The surface this antibody covers runs from a strand and loop of the target across to neighbouring helices rich in arginine and lysine. The target is a HicA family toxin of a type II toxin-antitoxin system, from the Patescibacteria group.

Target sequence: MGGYFRNWQDKNIIKFLEENNFTHISTHGDDCIYYNKELNTTVKVTSPQKSTPVRTMLNIVRCSGISRKEWLKFRNKGFKQS

Starting antibody Fv: VH: QVQLQESGPGLVKPSETLSLTCTVSGGSISSSGYFWGWIRQPPGKGLEWIGSITYRGRTQYNPSLKSRVTISVDTSKNQFSLKMNSMTAADTAVYYCARIKVRPSFSGYLPPSRLFDYWGQGTLVTVSS VL: QSALTQPPSVSGAPGQRVAISCTGSSASIGEGNSVHWYQQLPRTAPKLLIYGNSNRPSGVPDRFSGSQSGTSASLVITGLQPEDEADYFCQSSELFSHSLVFGTGTKVTVL

Binder residues are marked HC (heavy chain) or LC (light chain) and numbered sequentially along each chain. Every structure here is computed rather than measured, as is every verdict on whether binding rises, falls or holds. Each mutant is made from, and compared with, the best design so far, called the working design.

HC S107, in CDR-H3, grazes target K44. Is S to Y at this position tolerated without loss of affinity?

Prediction: No, modelled affinity falls sharply, and the mutant cannot be placed reliably on the target. Tyrosine may be too bulky for this loop, but there are no contacts to confirm it.

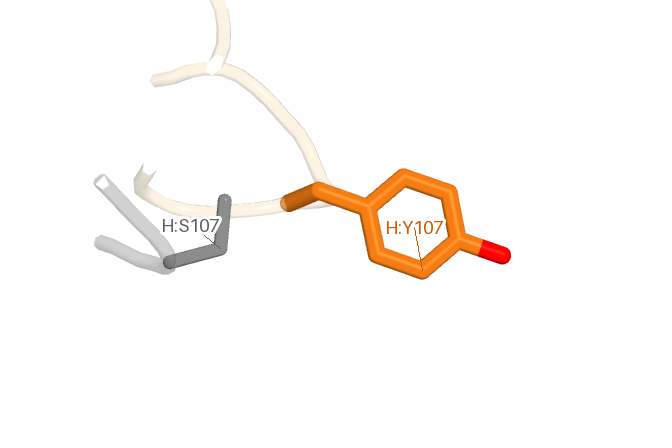
S to Y at HC position 107, overlaid on the earlier pose, with the old side chain gray and the new orange; target residues, blue elsewhere, are too distant to draw. Dashes in these pictures mark polar contacts in a single prediction; the description keeps to bonds found in a majority of the models.

LC S97, in CDR-L3, brushes target S67. Suppose S to E at position 97 is introduced. What happens to binding?

Prediction: It is expected to improve, and this becomes the working design. The glutamate lightly meets target S67, R68 and K69, while HC R114 loses its hydrogen bond to target G65's backbone. Attraction to the two basic residues probably explains the gain.

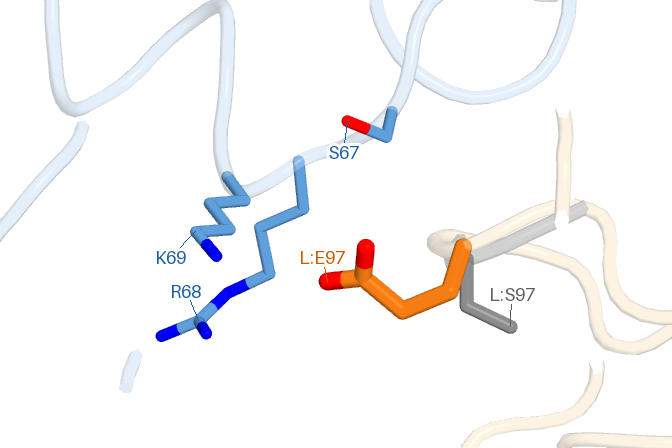
S to E at LC position 97, beside target S67, R68 and K69.

LC E97 now skims that basic patch. Does a mutant with E to R at position 97 bind less well than the working design?

Prediction: Yes, far less well in the model, with no dependable pose. Arginine is presumably repelled by target R68 and K69.

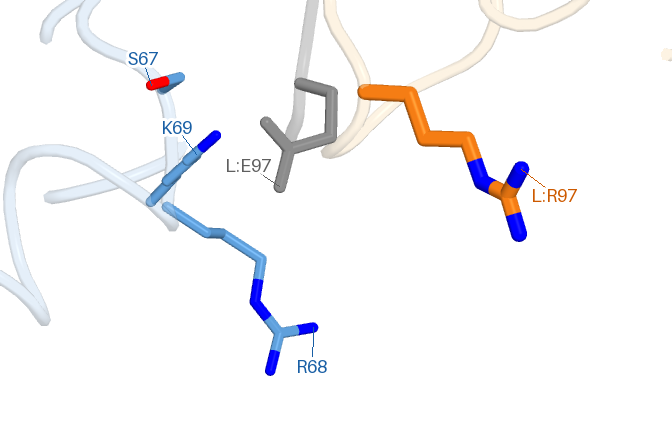
E to R at LC position 97, near target S67, R68 and K69.

In CDR-H3, HC P104 rests against target N40, and HC G108 grazes target T42, K44, N59 and C63. Are P to R at position 104 and G to F at position 108 tolerated together?

Prediction: Yes, and computed affinity even improves, so both carry forward. HC R104 still meets target N40, while HC F108 lies across target I33, T42, V43 and K44, its backbone hydrogen-bonding to target N59. HC R114 regains its bond. Either mutation could be responsible.

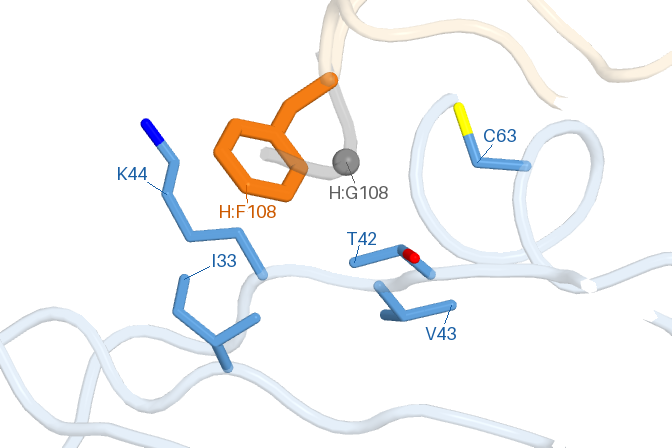
G to F at HC position 108, with target I33, T42, V43, K44 and C63.

HC R56, in CDR-H2, leans on target E38, and LC E97 now forms a salt bridge with target R68. Suppose R to Y at HC position 56 and E to Y at LC position 97 are introduced. How does binding respond?

Prediction: It is expected to weaken greatly, and no trustworthy pose emerges. Each tyrosine removes a charge complementary to its target neighbour, so both may contribute.

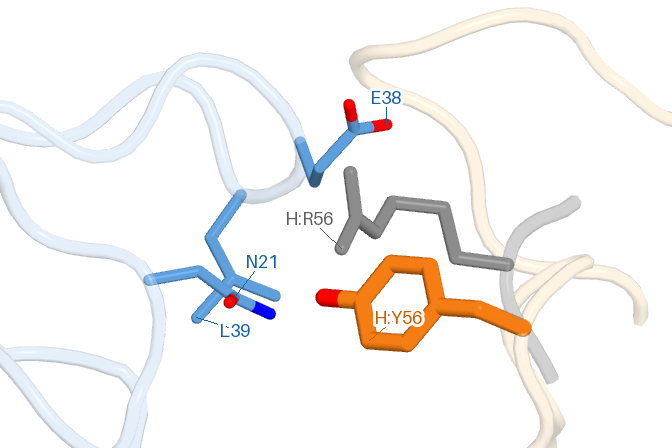
R to Y at HC position 56, near target N21, E38 and L39.

In CDR-H1, HC Y34 brushes target E38 and HC F35 presses against target L39. With Y to S at position 34 and F to V at position 35, does the antibody bind less well?

Prediction: Yes, computed binding is weaker. Neither new residue keeps steady contact, and the backbone hydrogen bond between HC G33 and target E38 disappears. The smaller side chains probably fall short of this target loop.

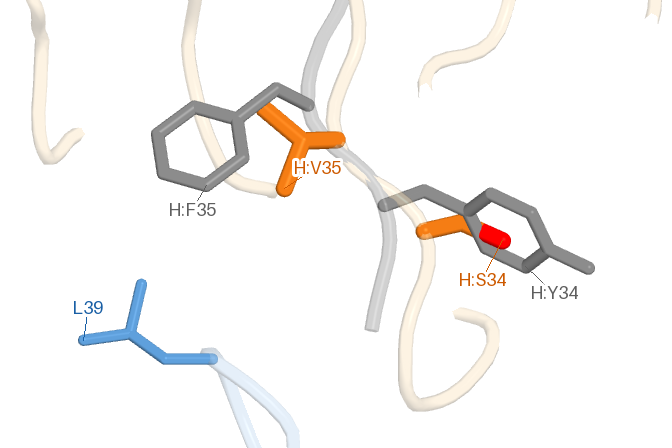
Y to S at HC position 34 and F to V at 35, with target L39.

HC P112, in CDR-H3, sits against target T41 and C63, and LC L95, in CDR-L3, against target R62. Are P to A at HC position 112 and L to A at LC position 95 tolerated?

Prediction: Yes, modelled affinity even rises, and both join the working design. LC A95 still meets target R62. HC A112 only grazes target N40 and T41, but HC P111 settles onto target C63. Trimming may let the loops reseat, though the contacts do not clearly explain the gain.

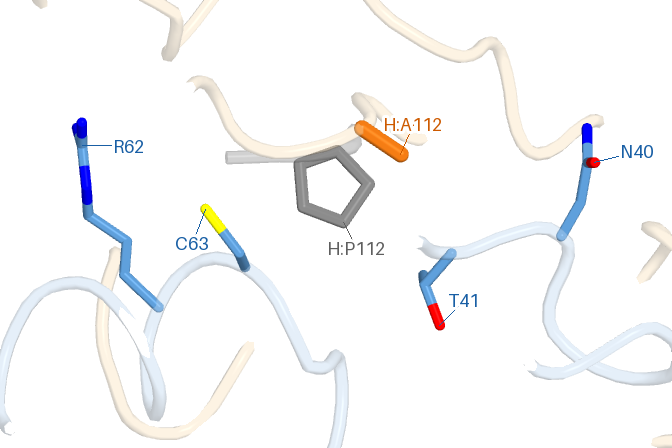
P to A at HC position 112, with target N40, T41, R62 and C63.

HC R104 now lies against target Y35 and N40, hydrogen-bonding to the latter. Suppose R to A at position 104 is introduced. What happens?

Prediction: Probably little change in computed binding, and the working design keeps arginine. Alanine scarcely reaches target N40, suggesting that the arginine's contacts add little.

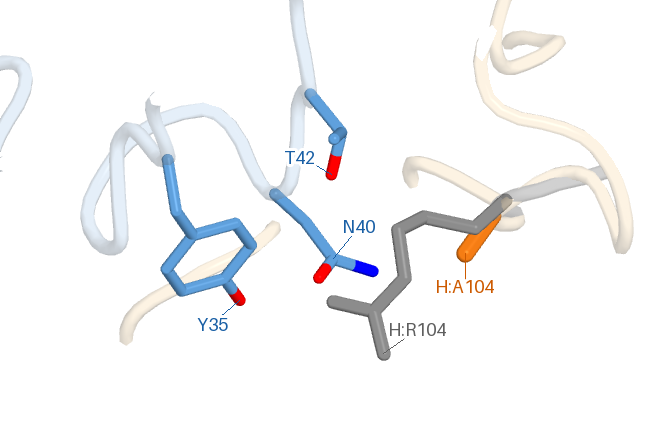
R to A at HC position 104, near target Y35, N40 and T42.

HC G33, in CDR-H1, shares a backbone hydrogen bond with target E38, while HC R104 contacts target Y35 and N40. Does a mutant with G to V at position 33 and R to S at position 104 bind less well?

Prediction: Yes, much less well in the model. HC S104 hydrogen-bonds to target N40, but HC V33 loses the bond to target E38. Since position 104 accepts alanine, valine is the likelier cause: it cannot adopt every backbone shape open to glycine.

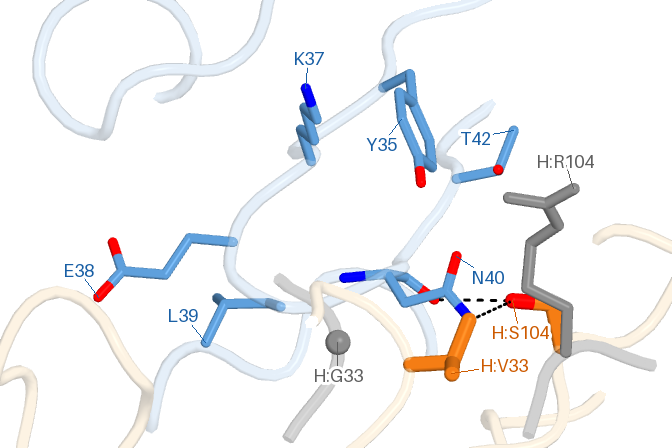
G to V at HC position 33 and R to S at 104, with target Y35, K37 to N40, and T42.

HC F35 covers target L39, and LC A95 touches target R62. Can the binder take F to N at HC position 35 and A to Y at LC position 95 without losing affinity?

Prediction: No, modelled affinity drops. LC Y95 stays against target R62, but HC N35 merely brushes target E38, and HC R58 also leaves target L39. Uncovering that leucine plausibly hurts, although the tyrosine may contribute.

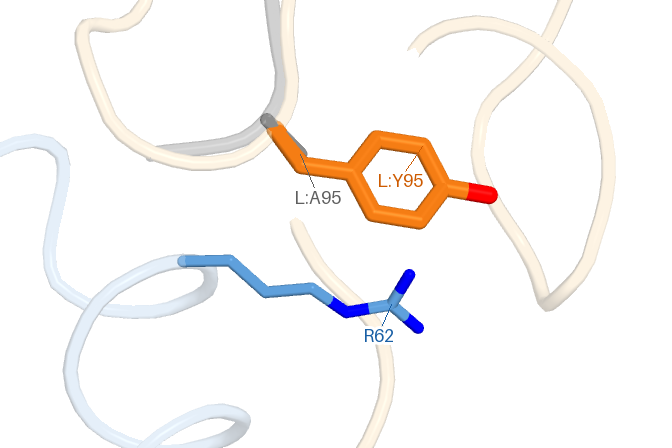
A to Y at LC position 95, beside target R62.

HC V102, in CDR-H3, fits against target L39 and N40, its backbone hydrogen-bonding to the latter. LC E94, in CDR-L3, has no lasting target contact. What would V to F at HC position 102 and E to S at LC position 94 do to binding?

Prediction: It is expected to weaken severely. HC F102 meets target L39 and T41 but loses the hydrogen bond, and LC S94 remains unengaged. The ring may displace CDR-H3, though the lost charge could also matter.

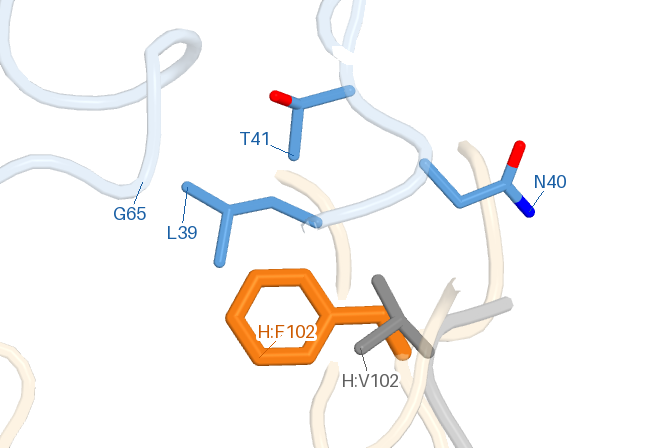
V to F at HC position 102, with target L39, N40, T41 and G65.

HC R104 contacts target Y35 and N40, and HC F108 rests on target I33 and T42. With R to G at position 104 and F to G at position 108, does the antibody bind less well?

Prediction: No, about as well in the model, and the working design stands. Both glycines make only glancing contacts, so neither large side chain seems necessary. The earlier gain at these positions may have come from removing proline, though no mutant isolates that.

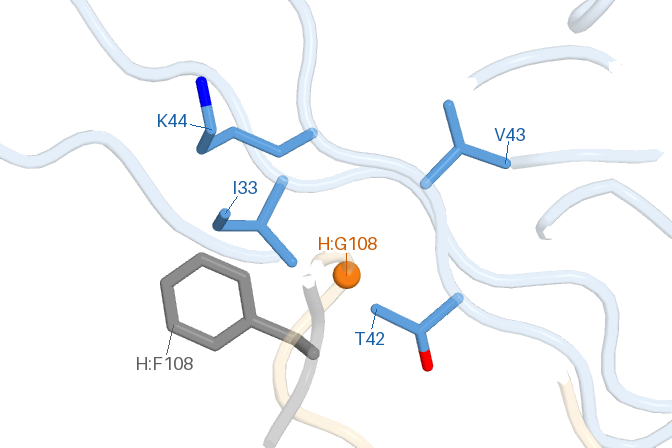
F to G at HC position 108, near target I33, T42, V43 and K44.

HC T54, in CDR-H2, hydrogen-bonds to target E38. LC F96, in CDR-L3, nestles among target L58, V61, R62 and R68. Are T to Y at HC position 54 and F to V at LC position 96 tolerated?

Prediction: No, the computed loss of affinity is large. HC Y54 touches target E38 without the hydrogen bond, and LC V96 retains only a backbone bond to target R68. Losing the aromatic packing is probably costly, but the two effects cannot be separated.

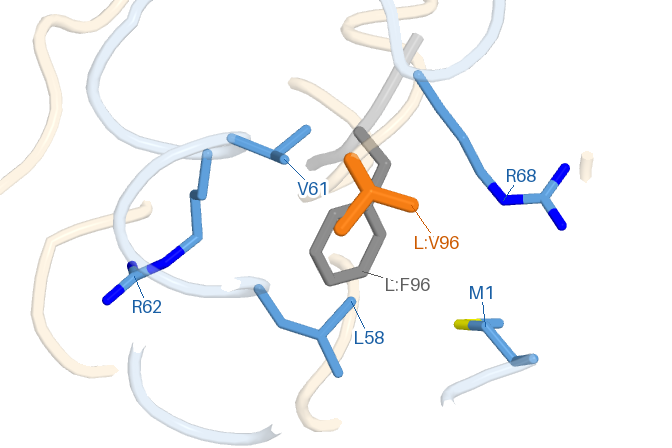
F to V at LC position 96, with target M1, L58, V61, R62 and R68.

HC T54 bonds to target E38, while HC P111, in CDR-H3, lies on target R62 and C63. Suppose T to K at position 54 and P to I at position 111 are introduced. What follows?

Prediction: Binding is expected to be far weaker, with no reliable pose. Lysine may be too long despite its favorable charge, or CDR-H3 may need proline's rigidity.

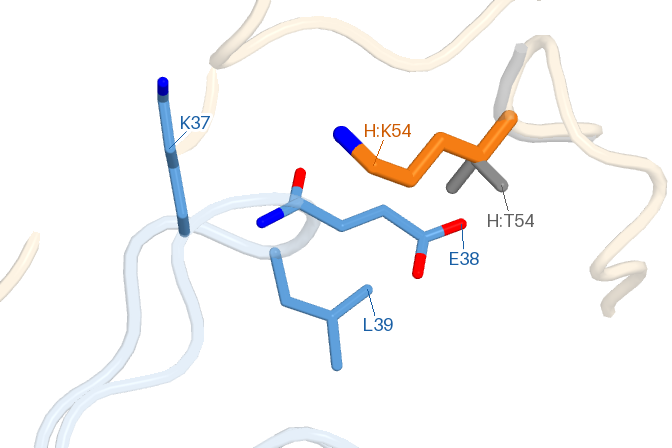
T to K at HC position 54, overlaid on the earlier pose, near target K37, E38 and L39.

The backbone of LC E31, in CDR-L1, hydrogen-bonds to target R62, which LC A95 also touches. Does a mutant with E to Y at position 31 and A to L at position 95 bind less well?

Prediction: Yes, modelled binding weakens. LC L95 keeps its contact, but LC Y31 has no steady partner. Losing an acid and a hydrogen bond near target R62 may explain it, as may the restored bulk at position 95.

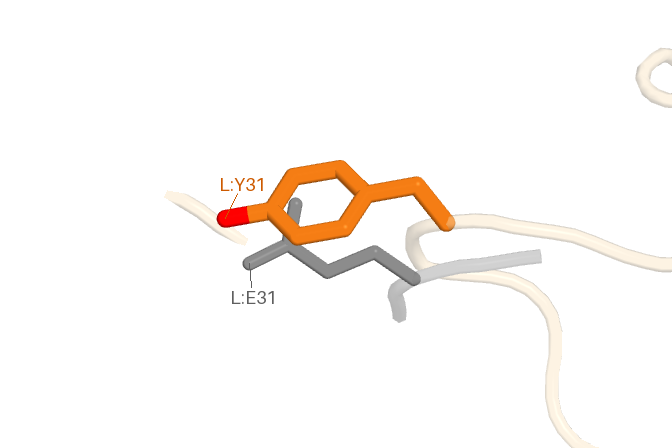
E to Y at LC position 31, with no target residue near enough to draw.

LC E94 makes no steady contact, whereas LC E97 forms a salt bridge with target R68. Are E to R at position 94 and E to L at position 97 tolerated?

Prediction: No, computed affinity falls steeply. Neither new residue holds onto the target, so the salt bridge is gone. A more positive CDR-L3 probably suits this basic surface poorly.

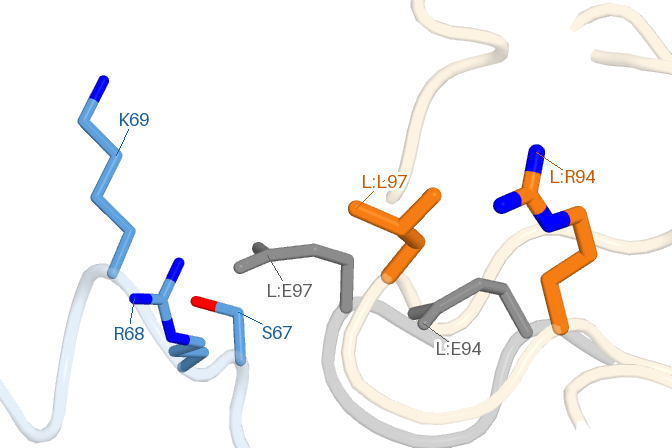
E to R at LC position 94 and E to L at 97, near target S67, R68 and K69.

The best design overall is predicted to bind far better than the start, with a confidently modelled interface. Its HC carries P to R at position 104, G to F at 108 and P to A at 112. Its LC carries L to A at position 95 and S to E at 97.

Final design: VH: QVQLQESGPGLVKPSETLSLTCTVSGGSISSSGYFWGWIRQPPGKGLEWIGSITYRGRTQYNPSLKSRVTISVDTSKNQFSLKMNSMTAADTAVYYCARIKVRRSFSFYLPASRLFDYWGQGTLVTVSS VL: QSALTQPPSVSGAPGQRVAISCTGSSASIGEGNSVHWYQQLPRTAPKLLIYGNSNRPSGVPDRFSGSQSGTSASLVITGLQPEDEADYFCQSSEAFEHSLVFGTGTKVTVL

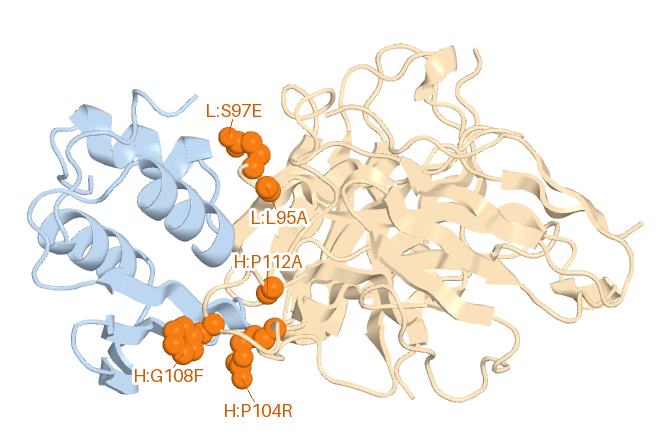
The final complex, with the target pale blue, the binder pale orange and the mutated side chains as orange spheres.

On the target's basic helical side, the predictions favor an acidic light chain. The clearest case is LC E97, facing target R68, where a positive charge should be avoided. Paired mutations suggest also keeping LC E31 near target R62, an aromatic LC F96 against target L58 and V61, and a small residue at LC position 95.

Along target E38 to N40, the predictions favor a close fit, again on the evidence of pairs: glycine at HC position 33, aromatic HC F35 over target L39, short, hydrogen-bonding HC T54 beside target E38, and compact HC V102. Further along CDR-H3, they favor a small residue at HC position 107 and keeping HC P111 beside HC A112, while HC positions 104 and 108 can do without large side chains. Avoid adding bulk where small residues make hydrogen bonds, and avoid stripping the aromatic rings from the target's hydrophobic residues.